# Reshaping a minibinder for a RES domain-containing protein

The target is a RES domain-containing protein from Enterobacterales.

Target sequence: MEKKENYSSKLEIQNLEDKIATIFKNSSLPIYPPSTESLRRWQKKEYPSGINFSFGDGRYNALNDAFRVCYMADNAVSALAESFGRQMHISKNVFIDASVIENSRMCLIRSLRPLYFVDIGLLLGMLHITLDISVGDDYTVTQRVMTCLYHLAKDNADGVRYVSRHFPYGYCYAVWELSGEKRFEDAGMMNLAEYADSEYMPANWEYPDITGEELLESVLQFKIVQL

Starting minibinder: MSEFRKNLSPEEHRALLRAAIEQARKLPKRQRKIVLAAIEAEGGPEEFDGFTVVFFDGSAFPLINPKNPDDEAIAAYRDLVAVAEDDDDN

Nothing here is measured in a lab: every structure and every outcome is a computational prediction.

## The third helix and the first strand

Step 1, A41G, is predicted to make the binder far less potent than the starting design, our first baseline. Ala41, in the binder's third helix, rests against target Phe95, and the variant cannot be placed reliably on the target. Glycine removes the methyl group and tends to loosen helices; either could matter.

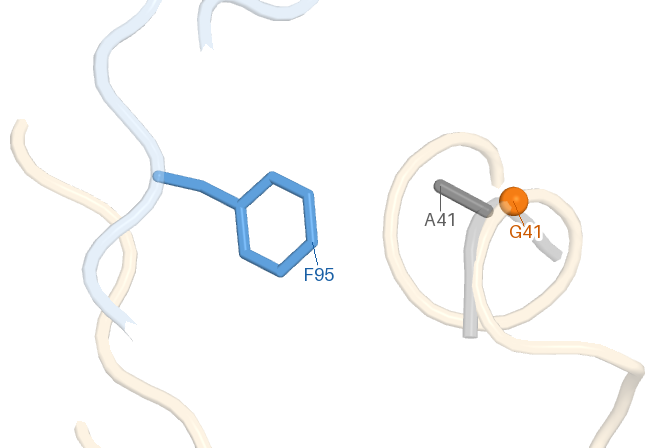
A41G beside target Phe95, with the old side chain gray, the new one orange and target residues blue. Here and below, any dashes link polar atoms that lie close in one sampled model; a bond that most other predictions lack is treated as absent in the text.

In step 2, the I34R/P62N variant's predicted affinity sinks far below the baseline. Ile34, in the third helix, lies against target Asp97, Val225 and Leu227, while Pro62, on the second strand, grazes target Ile90. No convincing complex emerges. Arginine may be too polar for the valine and leucine, though asparagine could share the blame.

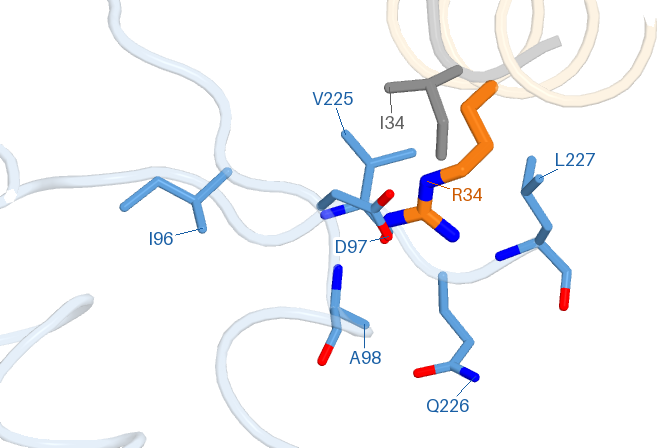
I34R, overlaid on the earlier pose, near target Asp97, Val225 and Leu227.

Step 3 tries F51L/V54I, both on the binder's first strand. Between baseline and variant, the better predicted binder is the variant. Ile54 keeps valine's backbone hydrogen bonds to target Phe95 and Asp97 and its contact with Gln87, and also reaches target Phe84, Val94 and Ile96. Leu51 stays on target Phe95, trading contact with Asn93 for a backbone hydrogen bond to Ser91. Isoleucine's extra carbon plausibly fills a hydrophobic gap, but neither substitution is tested alone. Both enter the baseline.

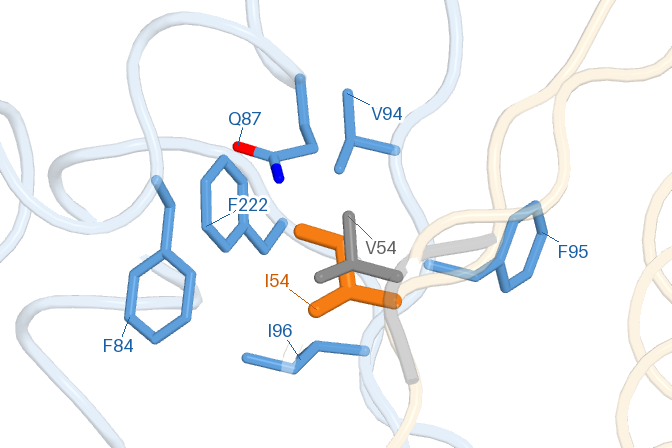
V54I among target Phe84, Gln87, Val94 and Ile96.

If the binder takes on I34K/D57A, as in step 4, its complex is expected to form far less readily. Lysine replaces the isoleucine facing target Val225 and Leu227, and alanine replaces a loop aspartate that has a backbone hydrogen bond with target Lys44. The variant's placement is uncertain. Positive charge at position 34 is again a suspect, though again it has company.

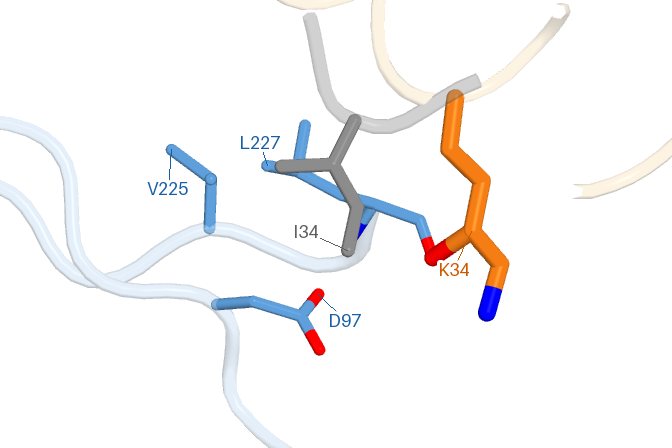
I34K beside target Asp97, Val225 and Leu227.

Here's what A38Q does in step 5: it sharply lowers predicted affinity. The binder's Ala38 sits directly against target Phe95, and with glutamine there is no dependable binding arrangement. There is probably too little room between helix and ring for a long side chain.

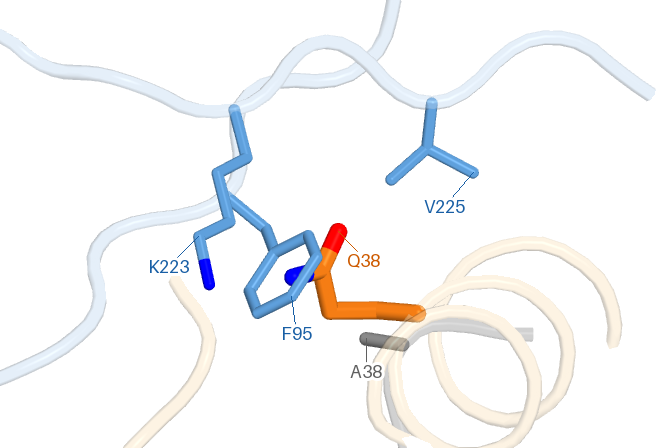
A38Q, overlaid on the earlier pose, near target Phe95, Lys223 and Val225.

Step 6, I34L, is predicted to make the binder more potent than the baseline. Leucine touches the same target residues, Asp97, Val225 and Leu227, while binder Asp57 loses its hydrogen bond to target Lys44. These contacts don't explain the gain, although leucine generally suits a helix better than isoleucine does. Leu34 is carried forward.

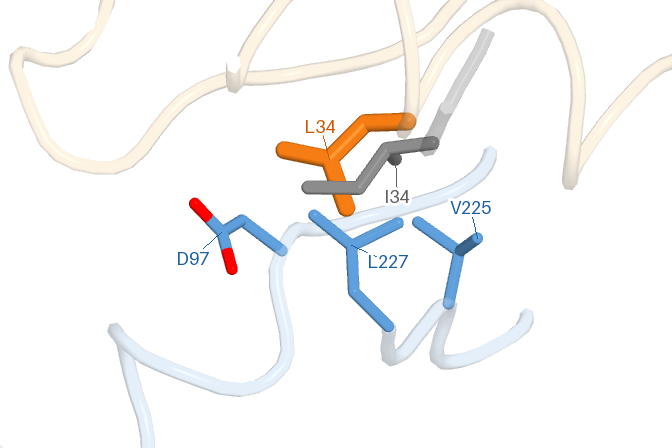
I34L against target Asp97, Val225 and Leu227.

## The rim around target Phe95 and the binder's loops

In step 7, the E42M/D86S variant's predicted affinity rises above the baseline. Glu42, in the third helix, touches target Phe95, hydrogen-bonds to Asn93 and forms a salt bridge with Lys223. Methionine gives up both polar bonds and lies against target Asn93 and Phe95. Binder loop position 86 has no lasting target contact before or after, so a greasier neighbor for the ring is the likelier, though unproven, explanation. Both substitutions stay.

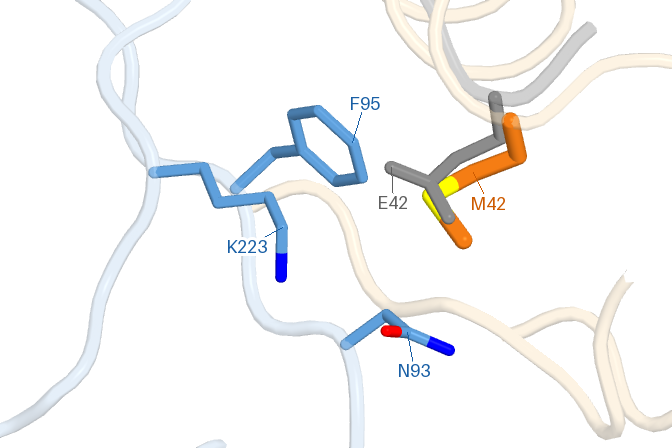
E42M near target Asn93, Phe95 and Lys223.

Step 8 sets A37I/F56D/A60D/P62D against the baseline, and the variant is predicted to be the better binder. In the helix, Ile37 leans on target Val225 and Leu227, where alanine only skimmed Val225. On the second strand, Asp60 turns a simple contact with target Gln87 into a hydrogen bond, and Asp62 meets target Ile90 more fully than proline did.

In the loop, Asp56 gives up phenylalanine's contacts with target Trp42, Lys44 and Asn103. It hydrogen-bonds to target Ser99 but sits near the like-charged Asp97. Elsewhere, binder Arg30 and Thr52 each lose a hydrogen bond and gain packing. The credit can't be divided, and all four substitutions join the baseline.

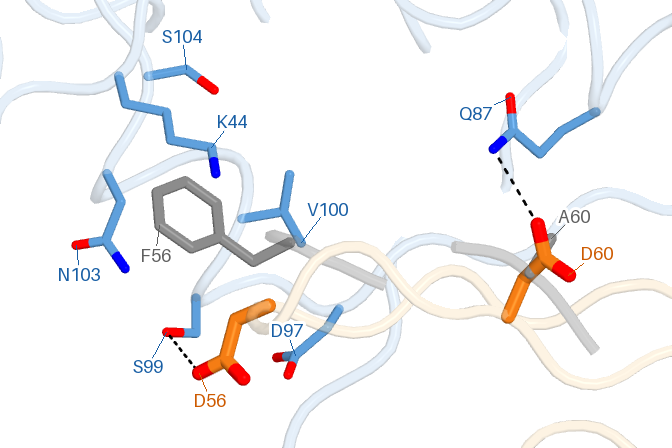
F56D and A60D with target Gln87, Asp97, Ser99 and Val100.

With K33Q/M42E/I54V/D56L in step 9, the complex is expected to form less readily. Gln33, in the helix, nearly loses lysine's contact with target Leu227, and Val54 no longer reaches target Val94. Glu42 regains the salt bridge to target Lys223, while Leu56 removes both the like-charge pairing and the hydrogen bond to target Ser99. Thinner hydrophobic packing may outweigh the friendlier charges.

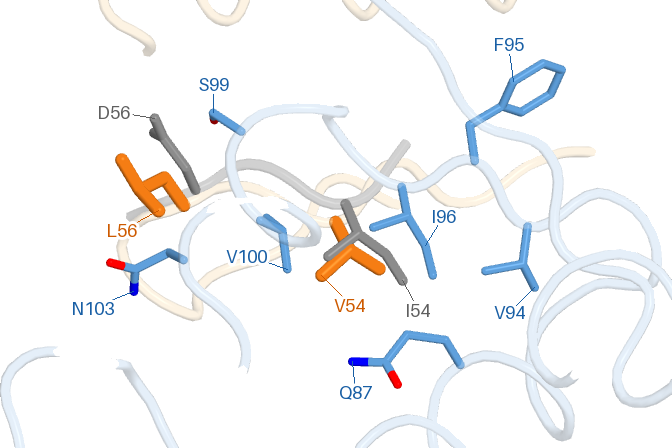
I54V and D56L near target Val94, Ile96, Ser99 and Asn103.

Here's what R30S/D56E does in step 10: it leaves predicted affinity about unchanged, and the baseline stands. Ser30, in the third helix, loses arginine's salt bridge to target Asp97 and most of its contact with Leu227. Glu56 hydrogen-bonds to target Asn103 instead of Ser99 and avoids Asp97. Either the bridge matters little or the changes offset each other.

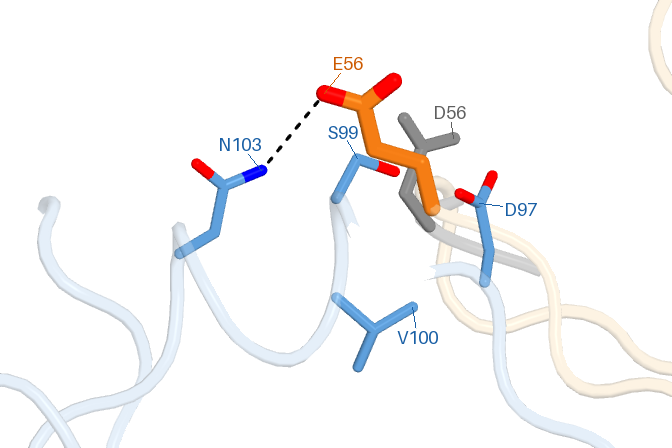
D56E among target Asp97, Ser99, Val100 and Asn103.

Step 11, K33F/D49R, is predicted to leave the binder far less potent. Phe33 touches target Leu227 as lysine did, but loop residue 49 loses its salt bridge to target Lys92 and finds no stable replacement. Reversing that charge is the more obvious suspect, though it is not isolated.

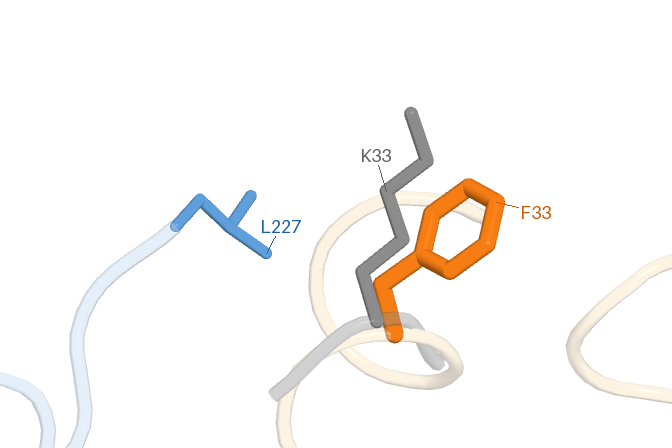
K33F beside target Leu227.

In step 12, the D56L variant's predicted affinity stays roughly level with the baseline, which is retained. Leucine rests on target Ser99, Val100 and Asn103, giving up a hydrogen bond but removing the negative charge near target Asp97. This suggests that step 9's loss comes from its other substitutions.

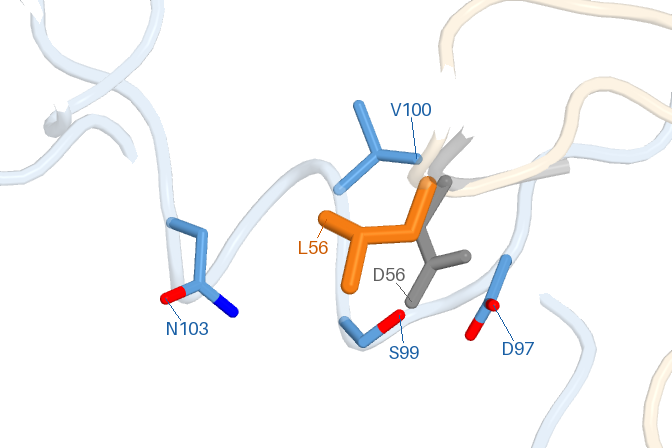
D56L among target Asp97, Ser99, Val100 and Asn103.

## Target Phe95, the target's tail and the paired strands

Step 13 compares M42S/L51H with the baseline, and the better predicted binder is the baseline, by far. Binder Met42 and Leu51 both cover target Asn93 and Phe95, and the variant yields no trustworthy complex. A short serine and a more polar histidine probably strip away much of the ring's hydrophobic cover.

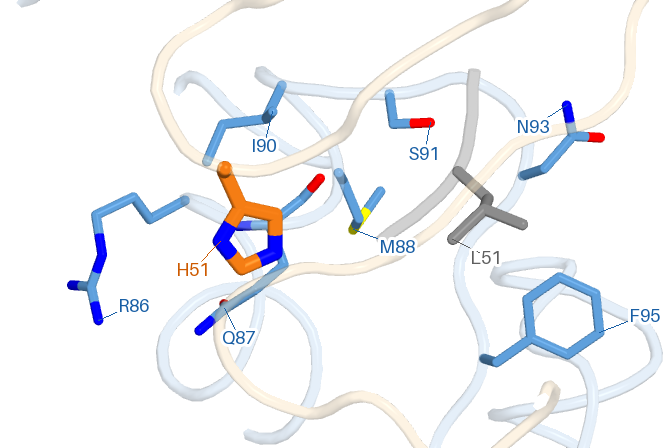
L51H, overlaid on the earlier pose, near target Ser91, Asn93 and Phe95.

If the binder takes on A20S/M42E, as in step 14, the complex is expected to form less readily. Position 20, in the second helix, makes no persistent target contact either way. Glu42 still touches target Asn93 and Phe95 and restores the bridge to Lys223. Together with steps 7 and 9, this suggests that methionine's nonpolar surface is worth more here than the charge pair.

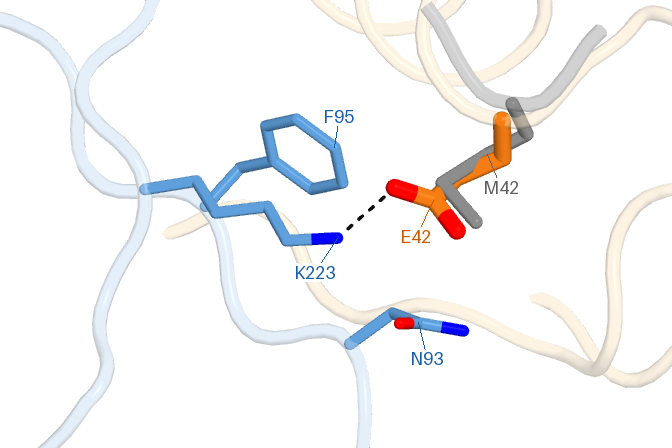
M42E near target Asn93, Phe95 and Lys223.

Here's what A41E/D56E does in step 15: it keeps predicted affinity about the same, so the baseline holds. Glu41 maintains alanine's contact with target Phe95. Glu56 again hydrogen-bonds to target Asn103, this time remaining near Asp97. Position 41 apparently accepts a larger, helix-friendly side chain more easily than having none.

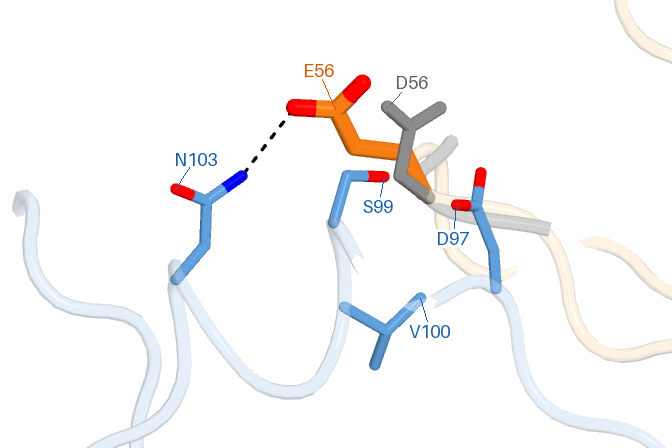
D56E with target Asp97, Ser99, Val100 and Asn103.

Step 16, E3R/K33R/I37M/L51P, is predicted to make the binder less potent. Position 3, in the first helix, has no lasting target contact, and Arg33 stays on target Leu227. Met37 also keeps that contact but swaps target Val225 for Gln226. Pro51 retains only target Phe95, losing Asn93 and the backbone hydrogen bond to Ser91, and neighboring binder Gly50 loses its bond to target Asn93. Proline, which has no backbone NH, may disturb the strand, though the shift at position 37 could also contribute.

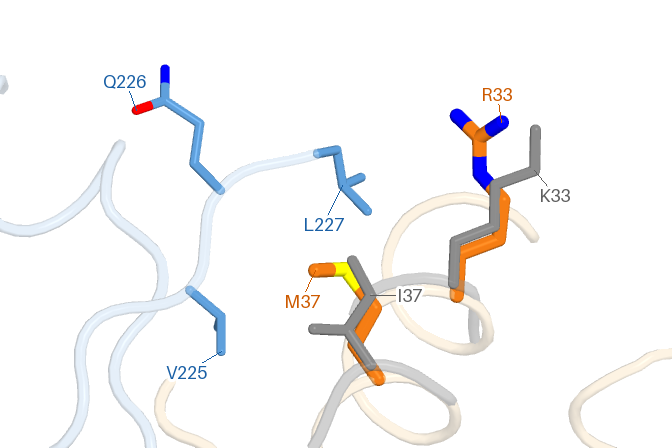
I37M and K33R beside target Val225, Gln226 and Leu227.

In step 17, the M1Y/A38L variant's predicted affinity falls far below the baseline. The binder's first residue, which only brushed target His89, now also brushes Met88 and Ser91. Leu38 keeps target Phe95 and reaches Val225, but binder Ile37 loses that valine and Ala41 loses the ring. As step 5 suggests, bulk at position 38 may wedge the helix away.

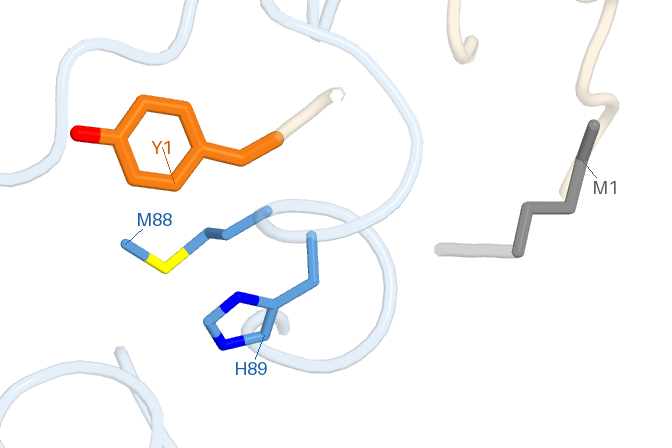
M1Y near target Met88 and His89, with the old binder overlaid on the new pose.

Step 18 tries M1L/G50R/L51P/F55Y, and of the two designs, the baseline is predicted to bind far better. In the baseline, Gly50 and Leu51 make backbone hydrogen bonds to target Asn93 and Ser91, Phe55 grazes target Asp97 and Val100, and Met1 skims target His89. The variant has no reliable placement. Three substitutions fall on the first strand, so disrupted strand pairing is plausible.

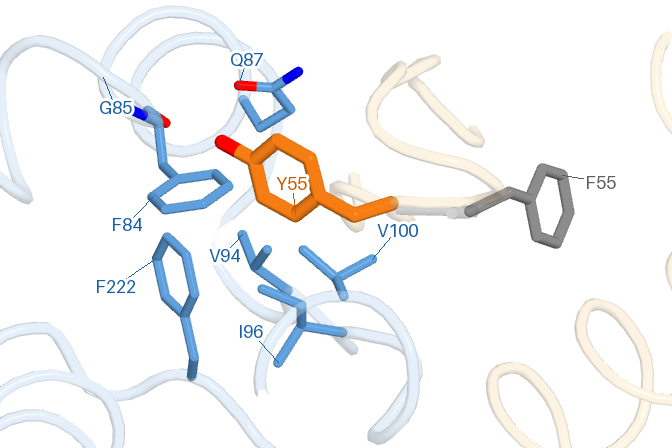
F55Y, overlaid on the earlier pose, near target Phe84, Ile96 and Val100.

## The whole interface

The best design is the baseline from step 8, predicted to bind far better than the start, with a confidently modelled interface. It carries I34L/A37I/E42M/F51L/V54I/F56D/A60D/P62D/D86S.

Final sequence: MSEFRKNLSPEEHRALLRAAIEQARKLPKRQRKLVLIAIEAMGGPEEFDGLTVIFDDGSDFDLINPKNPDDEAIAAYRDLVAVAESDDDN

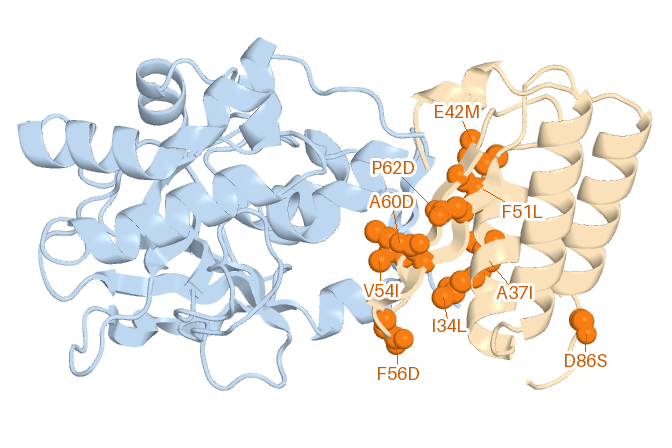
The final complex, with the target pale blue, the binder pale orange and side chains that differ from the start as orange spheres.

The predictions favor a binder strand whose positions 52 and 54 pair with the backbone of target Asn93, Phe95 and Asp97, with isoleucine at 54 reaching the adjoining hydrophobic patch. Around target Phe95, they favor nonpolar cover from binder Met42, Leu51 and Val53, a small alanine at 38, and a helix-friendly side chain at 41. Target Val225 and Leu227 appear best served by aliphatic residues, here binder Leu34 and Ile37.

At the edges, the favored design pairs binder Asp49 with target Lys92 and binder Asp60 with target Gln87, while position 56 accepts acidic or aliphatic side chains. The clearest things to avoid in the binder are glycine at 41 and bulk at 38. Combined substitutions also argue against positive charge at 34 or 49, polar residues at 42, and proline or histidine at 51.